Biochemist: The site centres on a helix that begins at a distinctive serine, in the Asp-Ser-Leu motif where acyl carrier proteins normally carry their phosphopantetheine arm. Our target is such a protein from Actinomycetes, and the design is an 80-residue minibinder.

Target: MTTTYGRLVEILARLHDAPADRIRPEATFAELDVDSLTMVEISIRIERDLGVTVADDELRSDLTLAATAVLIEAGLAARPRPLP

Starting design: SKEEKKKKKKERLVRKAYRQVLRLEIDDADDAEKIIREYFKKHEKEENPEEVREIIDEIVEIFRDTPPEEWFEALRKLAQ

The predicted pose of the binder on its target:
């Protein structure tokens, strides 16, 4: 529920209408018929909701949802830590 | 082909323009035109600047001719 993958799926479901049984970690955005402009909206939502900037050329439609979650997690780990 | 290359270039420019509008939360056509033209003047280096200019003009026309709630669909069709 609070995993990065789960949060990505919540973002996707708000922006793209696909049957829930088609939304799986191994599915790509292209296989789910997510168009190029919806990918832009997804990237902005990732930035705003998850706090990670994903470069325009990093969020490709041939990425699986699992690989995208890994990319987001890598971005979270790279953020500056708050000082005590 | 030449037509396929132009179509892919248009898709790329539409994505970049829309990304700026969304990131900056632009909801006014004049603001959108200003931000888009400034962005591409600063960040776009291309061999065919006249073709890029023509594409940017098409993008800006959508923002001028379409209400904000319809911008996504209009830009999506332009990028296809």
């Amino acid at each position: 529920m609070t995993t990065t993958y789960g949060r990505l799926v919540e973002i996707l479901a708000r922006l793209h209408d696909a049957p829930a049984d088609r939304i799986r970690p191994e599915a790509t955005f292209a296989e789910l018929d997510v168009d190029s402009l919806t990918m832009v909206e997804i990237s902005i939502r990732i930035e705003r909701d998850l706090g990670v900037t994903v470069a325009d050329d990093e969020l490709r439609s041939d990425l699986t949802l699992a690989a995208t979650a890994v990319l987001i997690e890598a971005g979270l780990a790279a953020r500056p830590r708050p000082l005590p | 082909s030449k037509e396929e290359k132009k179509k892919k270039k248009k898709e790329r420019l539409v994505r970049k323009a829309y990304r700026q509008v969304l990131r900056l939360e632009i909801d006014d056509a004049d603001d959108a035109e200003k931000i888009i033209r400034e962005y591409f003047k600063k960040h776009e280096k291309e061999e065919n600047p006249e073709e890029v200019r023509e594409i940017i003009d098409e993008i800006v026309e959508i923002f001028r001719d379409t209400p904000p709630e319809e911008w996504f669909e209009a830009l999506r069709k332009l990028a296809q």

Structural biologist: All the structures and binding effects here are model predictions, not experimental findings. At the start, the binder's first helix lies along the target's Ser36, Leu37, Val40, Glu41 and Ile44, while its fourth helix reaches Asp35, Leu37, Thr38 and Glu41. Each variant is built on the incumbent, the best design so far, and compared with it.

Biochemist: How does Y18L/K42E/E50K fare?

Structural biologist: It ranks higher and becomes the incumbent. The binder's Leu18 still rests on the target's Leu37 and Val40, but gives up the tyrosine's hydrogen bond to Glu41. The binder's Val14 now meets Leu37, its Arg23 meets Ile44, and its Arg76 hydrogen-bonds to Thr38. A compact aliphatic side chain may suit this greasy patch, though the other two mutations, both off the interface, could contribute.

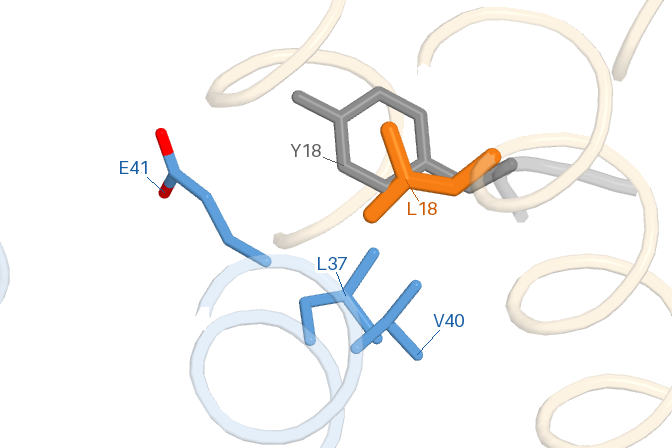
Y18L, with the old side chain gray, the new one orange, and the target's Leu37, Val40 and Glu41 blue. Only one of the repeated predictions is pictured each time, with dashes for its possible hydrogen bonds; the text follows the consensus of the predictions, so the two can differ.

Biochemist: What about R15A/L18Q/L75I?

Structural biologist: That variant is far less likely to bind, by the model, and has no reliable placement on the target. In the incumbent, Arg15 hydrogen-bonds to the target's Ser36 and pairs with Asp56, which alanine cannot do. Glutamine also makes the binder's position 18 polar where it faces Leu37 and Val40. Either could be responsible.

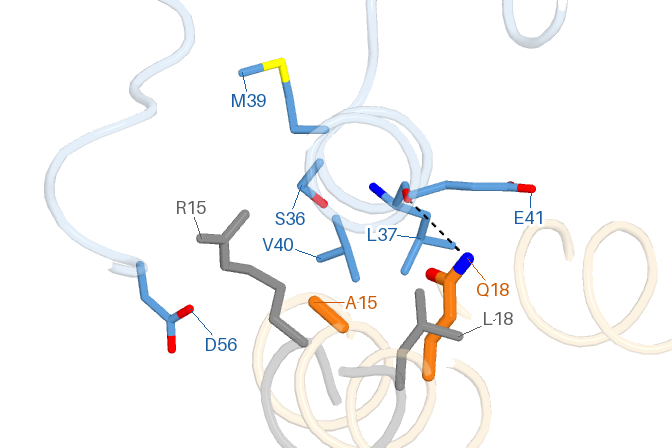
R15A and L18Q beside the target's Ser36, Leu37, Val40 and Asp56.

Biochemist: And R19K/F72Y/R76W?

Structural biologist: It ranks far lower, with no trustworthy pose. The binder's Arg19 pairs with the target's Asp56, and its Arg76 with Asp35. Lysine keeps the first charge but changes the hydrogen-bonding geometry, while tryptophan removes the second. The three effects cannot be separated.

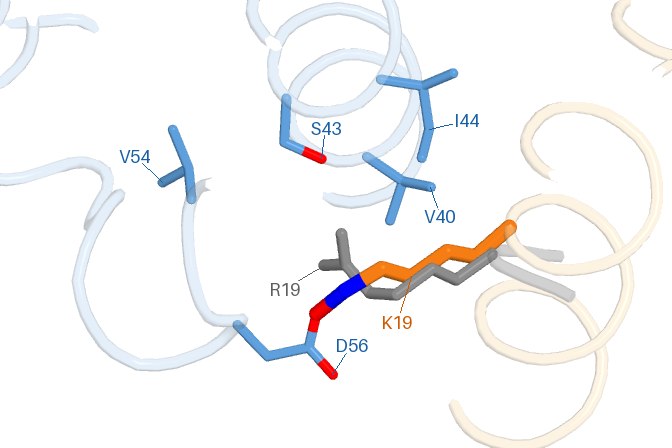
R19K near the target's Val40, Ser43 and Asp56.

Biochemist: What does F72V do?

Structural biologist: It gives a better predicted binder and is carried forward. Phe72, on the binder's fourth helix, touches the target's Leu37 and Glu41, whereas valine touches only Glu41. Losing a contact doesn't explain a gain, but perhaps the smaller side chain lets the helices settle more comfortably.

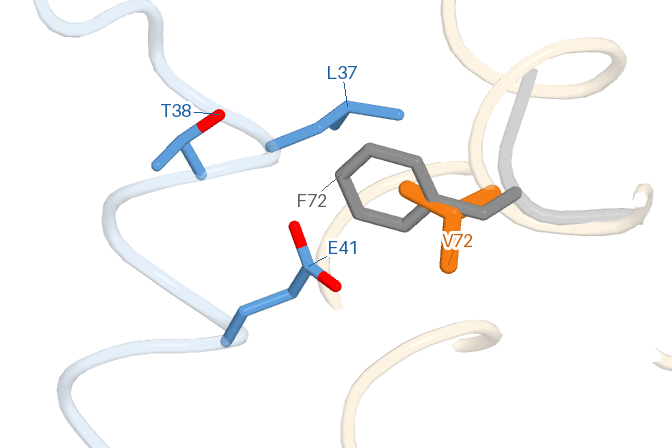
F72V with the target's Leu37, Thr38 and Glu41.

Biochemist: Next is R19F/V72R/R76Y.

Structural biologist: This ranks far lower, and the model cannot place it with confidence. Aromatic rings replace the binder arginines that pair with the target's Asp56 and Asp35. Those lost salt bridges are plausible causes, as is the long new side chain at binder position 72.

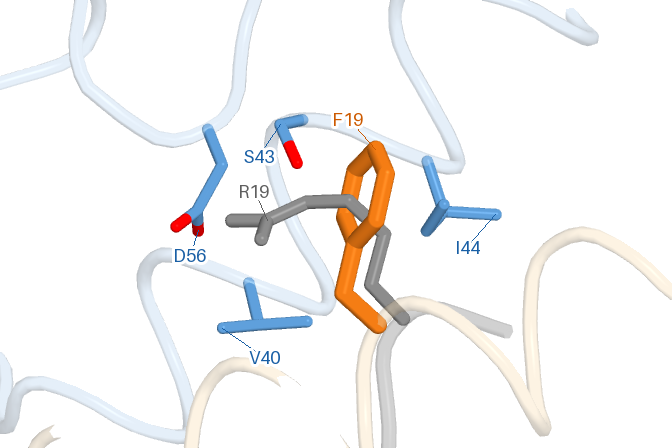
R19F beside the target's Val40, Ile44 and Asp56.

Biochemist: How about D65E?

Structural biologist: The ranking is about the same, so the incumbent stays. This position on the binder's third helix makes no lasting contact with the target as either acid.

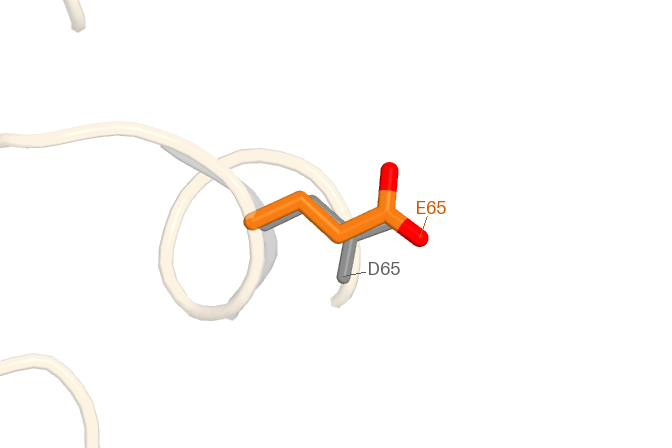
D65E, with no target residue near enough to draw.

Biochemist: What happens with E11R/R15Q/R23E?

Structural biologist: It is a much poorer predicted binder. The binder's position 11 loses its hydrogen bond to the target's Ser36, although Gln15 still lies against Ser36 and Val40. At binder position 23, a salt bridge to the target's Glu47 gives way to neighbouring negative charges. Repulsion is a likely contributor, though this variant doesn't isolate it.

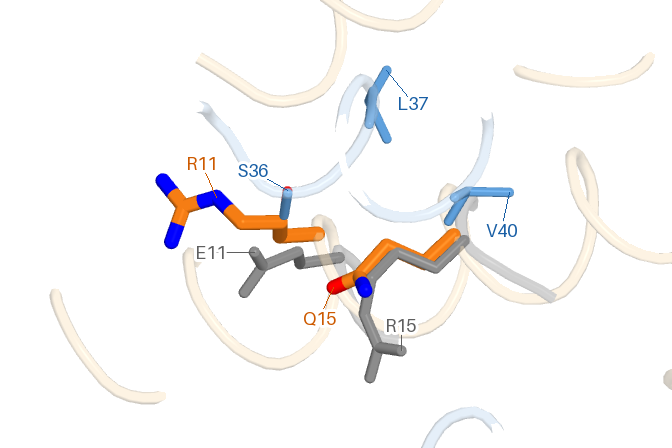
R15Q and E11R near the target's Ser36, Leu37 and Val40.

Biochemist: And R76T?

Structural biologist: By the model, it is far less likely to bind. The binder's Arg76 forms a salt bridge with the target's Asp35, hydrogen-bonds to Thr38 and leans on Leu37. Short, neutral threonine only grazes Asp35 and Leu37, which suggests that reach and charge matter here.

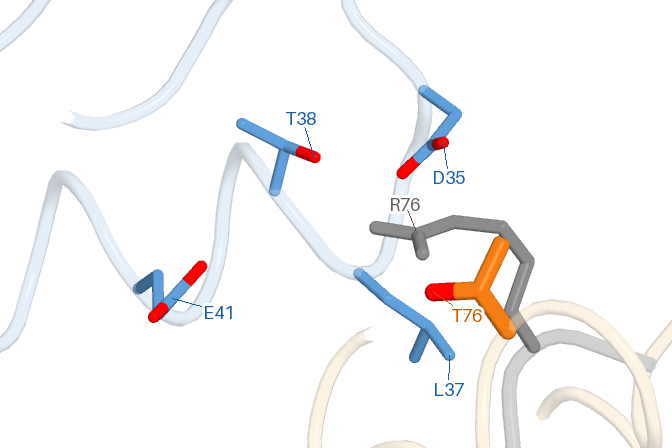
R76T facing the target's Asp35, Leu37 and Thr38.

Biochemist: What about R76E?

Structural biologist: It ranks far lower too, and yields no dependable pose. Glutamate would bring a negative charge toward the target's Asp35. Both substitutions fit the idea that this site needs a positive partner.

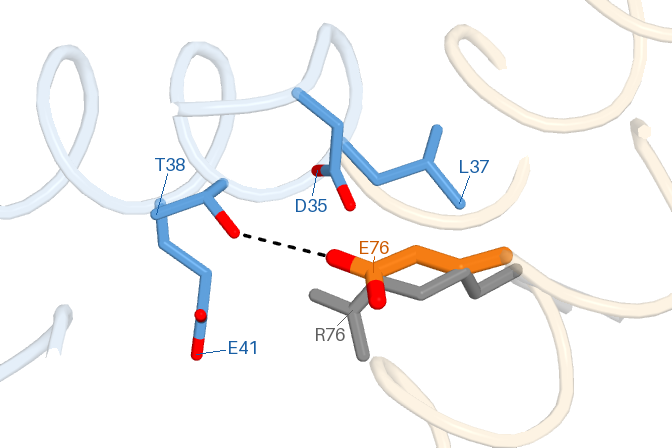
R76E with the target's Asp35, Leu37 and Thr38.

Biochemist: How does E11M/V14L/E25F compare?

Structural biologist: It is a poorer predicted binder. The binder's Met11 loses the hydrogen bond to the target's Ser36, though its Arg15 gains one, and its Leu14 no longer holds against Leu37. In the binder's loop, Phe25 still touches the target's Arg48 but cannot form glutamate's salt bridge. Added hydrophobic bulk apparently doesn't repay these losses.

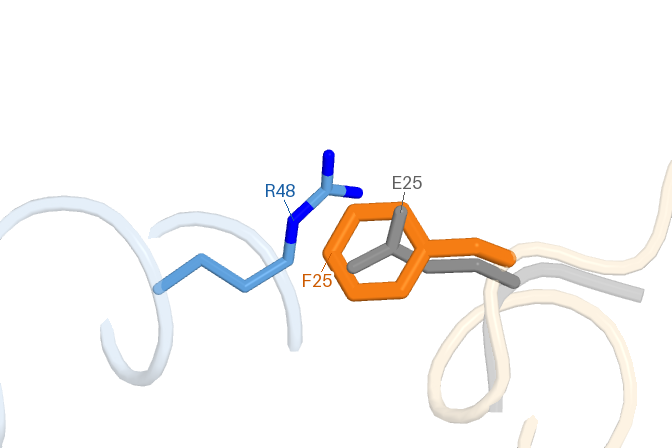
E25F next to the target's Arg48.

Biochemist: And R19W?

Structural biologist: That ranks lower. Like the binder's arginine, tryptophan covers the target's Val40, and it reaches Ile44 too, but the salt bridge to Asp56 is gone. The charge pair seems worth more than the extra nonpolar contact.

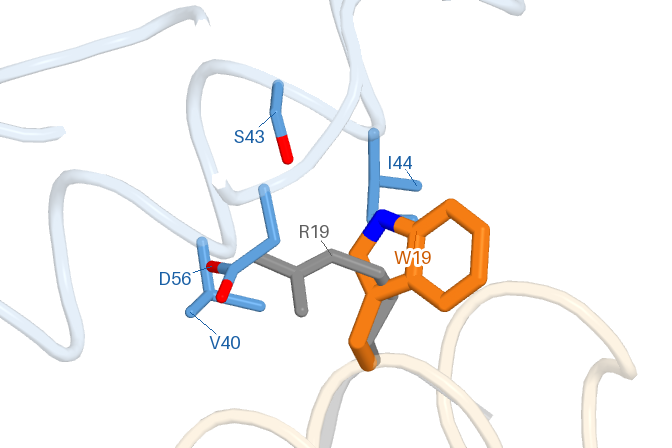
R19W among the target's Val40, Ile44 and Asp56.

Biochemist: What comes of V14M/R15L/V72N?

Structural biologist: The result is a far poorer predicted binder. The binder's Leu15 adds contact with the target's Leu37, and its Asn72 hydrogen-bonds to Glu41. But its Met14 leaves Leu37, and its Leu18, Arg19 and Leu22 lose their packing against Val40, Asp56 and Glu41, respectively. The first helix may be sitting less snugly overall.

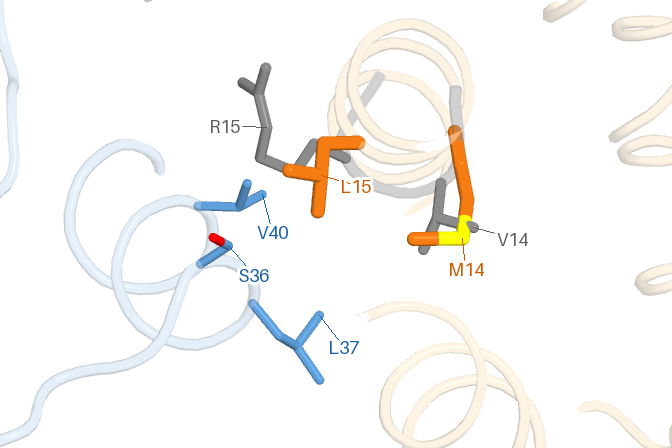
R15L and V14M by the target's Ser36, Leu37 and Val40.

Biochemist: Where does F40L/L75F/A79I land?

Structural biologist: It is more likely to bind, by the model, and takes over as incumbent. The binder's Ile79 reaches the target's Leu37, which alanine did not, and its Arg15 now hydrogen-bonds to both the side chain and backbone of Ser36. Binder position 75 still only brushes Leu37, and position 40 stays off the interface. Covering Leu37 more fully may help, but no single mutation can take the credit.

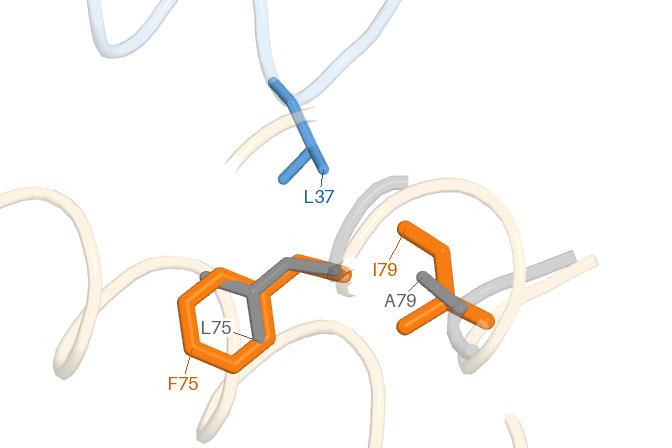
L75F and A79I around the target's Leu37.

Biochemist: What about I35V?

Structural biologist: It ranks about level and isn't kept. This residue in the binder's second helix has no steady contact with the target before or after trimming.

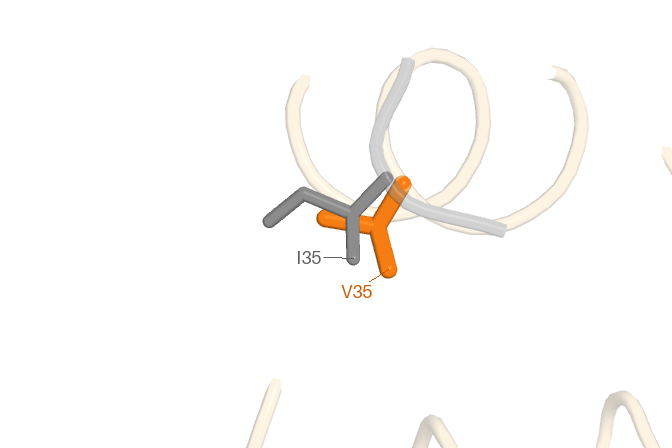
I35V, with no target residue in drawing range.

Biochemist: And V14T/L18I/L22M?

Structural biologist: The variant ranks much lower. The binder's Thr14 loses a faint contact with the target's Leu37, and its Ile18 merely skims Leu37 and Val40. Its Met22 keeps Glu41 but loses Ile44 and the backbone hydrogen bond to Arg48. These mutations look conservative, so side-chain shape probably matters along this stretch.

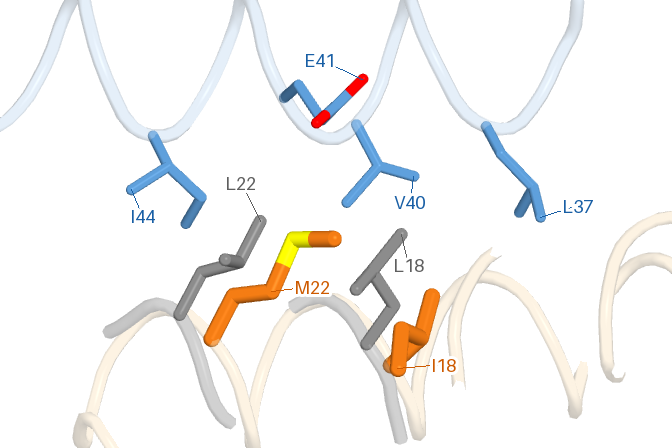
L22M and L18I along the target's Leu37, Val40, Glu41 and Ile44.

Biochemist: How does T66N do?

Structural biologist: It is about as likely to bind, by the model, and the incumbent stands. This binder loop position stays clear of the target. The binder's Arg15 loses its hydrogen bond to the backbone of the target's Ser36, at no evident cost.

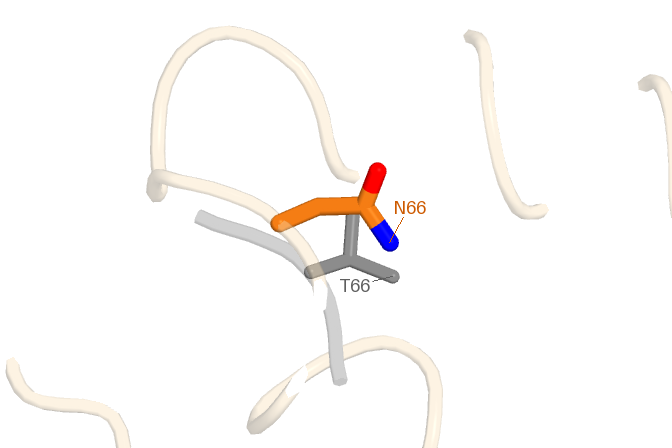
T66N, with no target residue close enough to show.

Biochemist: What about I62A?

Structural biologist: It ranks lower. Neither residue at this position in the binder's third helix holds any contact with the target, yet the binder's Arg15 loses its hydrogen bonds to the target's Ser36. Removing the bulky side chain may loosen the helical bundle and disturb the interface indirectly.

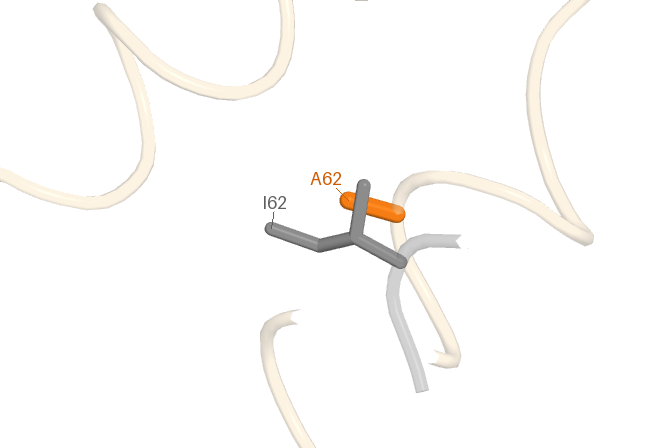
I62A, with no target residue nearby to display.

Biochemist: Which design comes out best overall?

Structural biologist: The one carrying Y18L/F40L/K42E/E50K/F72V/L75F/A79I. It ranks far higher than the start, and its predicted interface is confident.

Final design: SKEEKKKKKKERLVRKALRQVLRLEIDDADDAEKIIREYLKEHEKEENPKEVREIIDEIVEIFRDTPPEEWVEAFRKLIQ

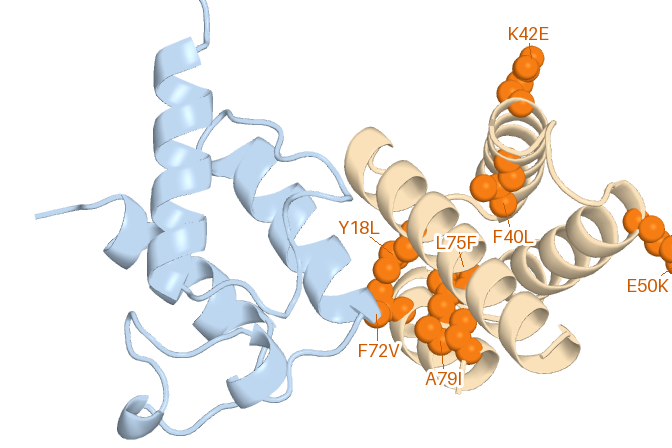
The final complex, with the target pale blue, the binder pale orange, and side chains that differ from the start as orange spheres.

Biochemist: So what does this target want from a binder?

Structural biologist: The predictions favor an aliphatic centre bordered by complementary charges. The binder's Leu18, Leu22 and Ile79 cover the target's Leu37, Val40 and Ile44, and valine is preferred to phenylalanine at binder position 72, beside Glu41.

Around that centre, the best support is for the binder's Arg76 against the target's Asp35 and Thr38, and its Arg19 against Asp56. The favored design also pairs its Arg23 with the target's Glu47 and its Glu25 with Arg48, while its Glu11 and Arg15 hydrogen-bond to Ser36. Those four binder positions change only alongside others, so their individual worth is less certain.

The predictions argue against placing acids opposite the target's acids, trading salt bridges for aromatic bulk, assuming that similar hydrophobic residues are interchangeable, or cutting back the binder's Ile62 just because it lies away from the interface.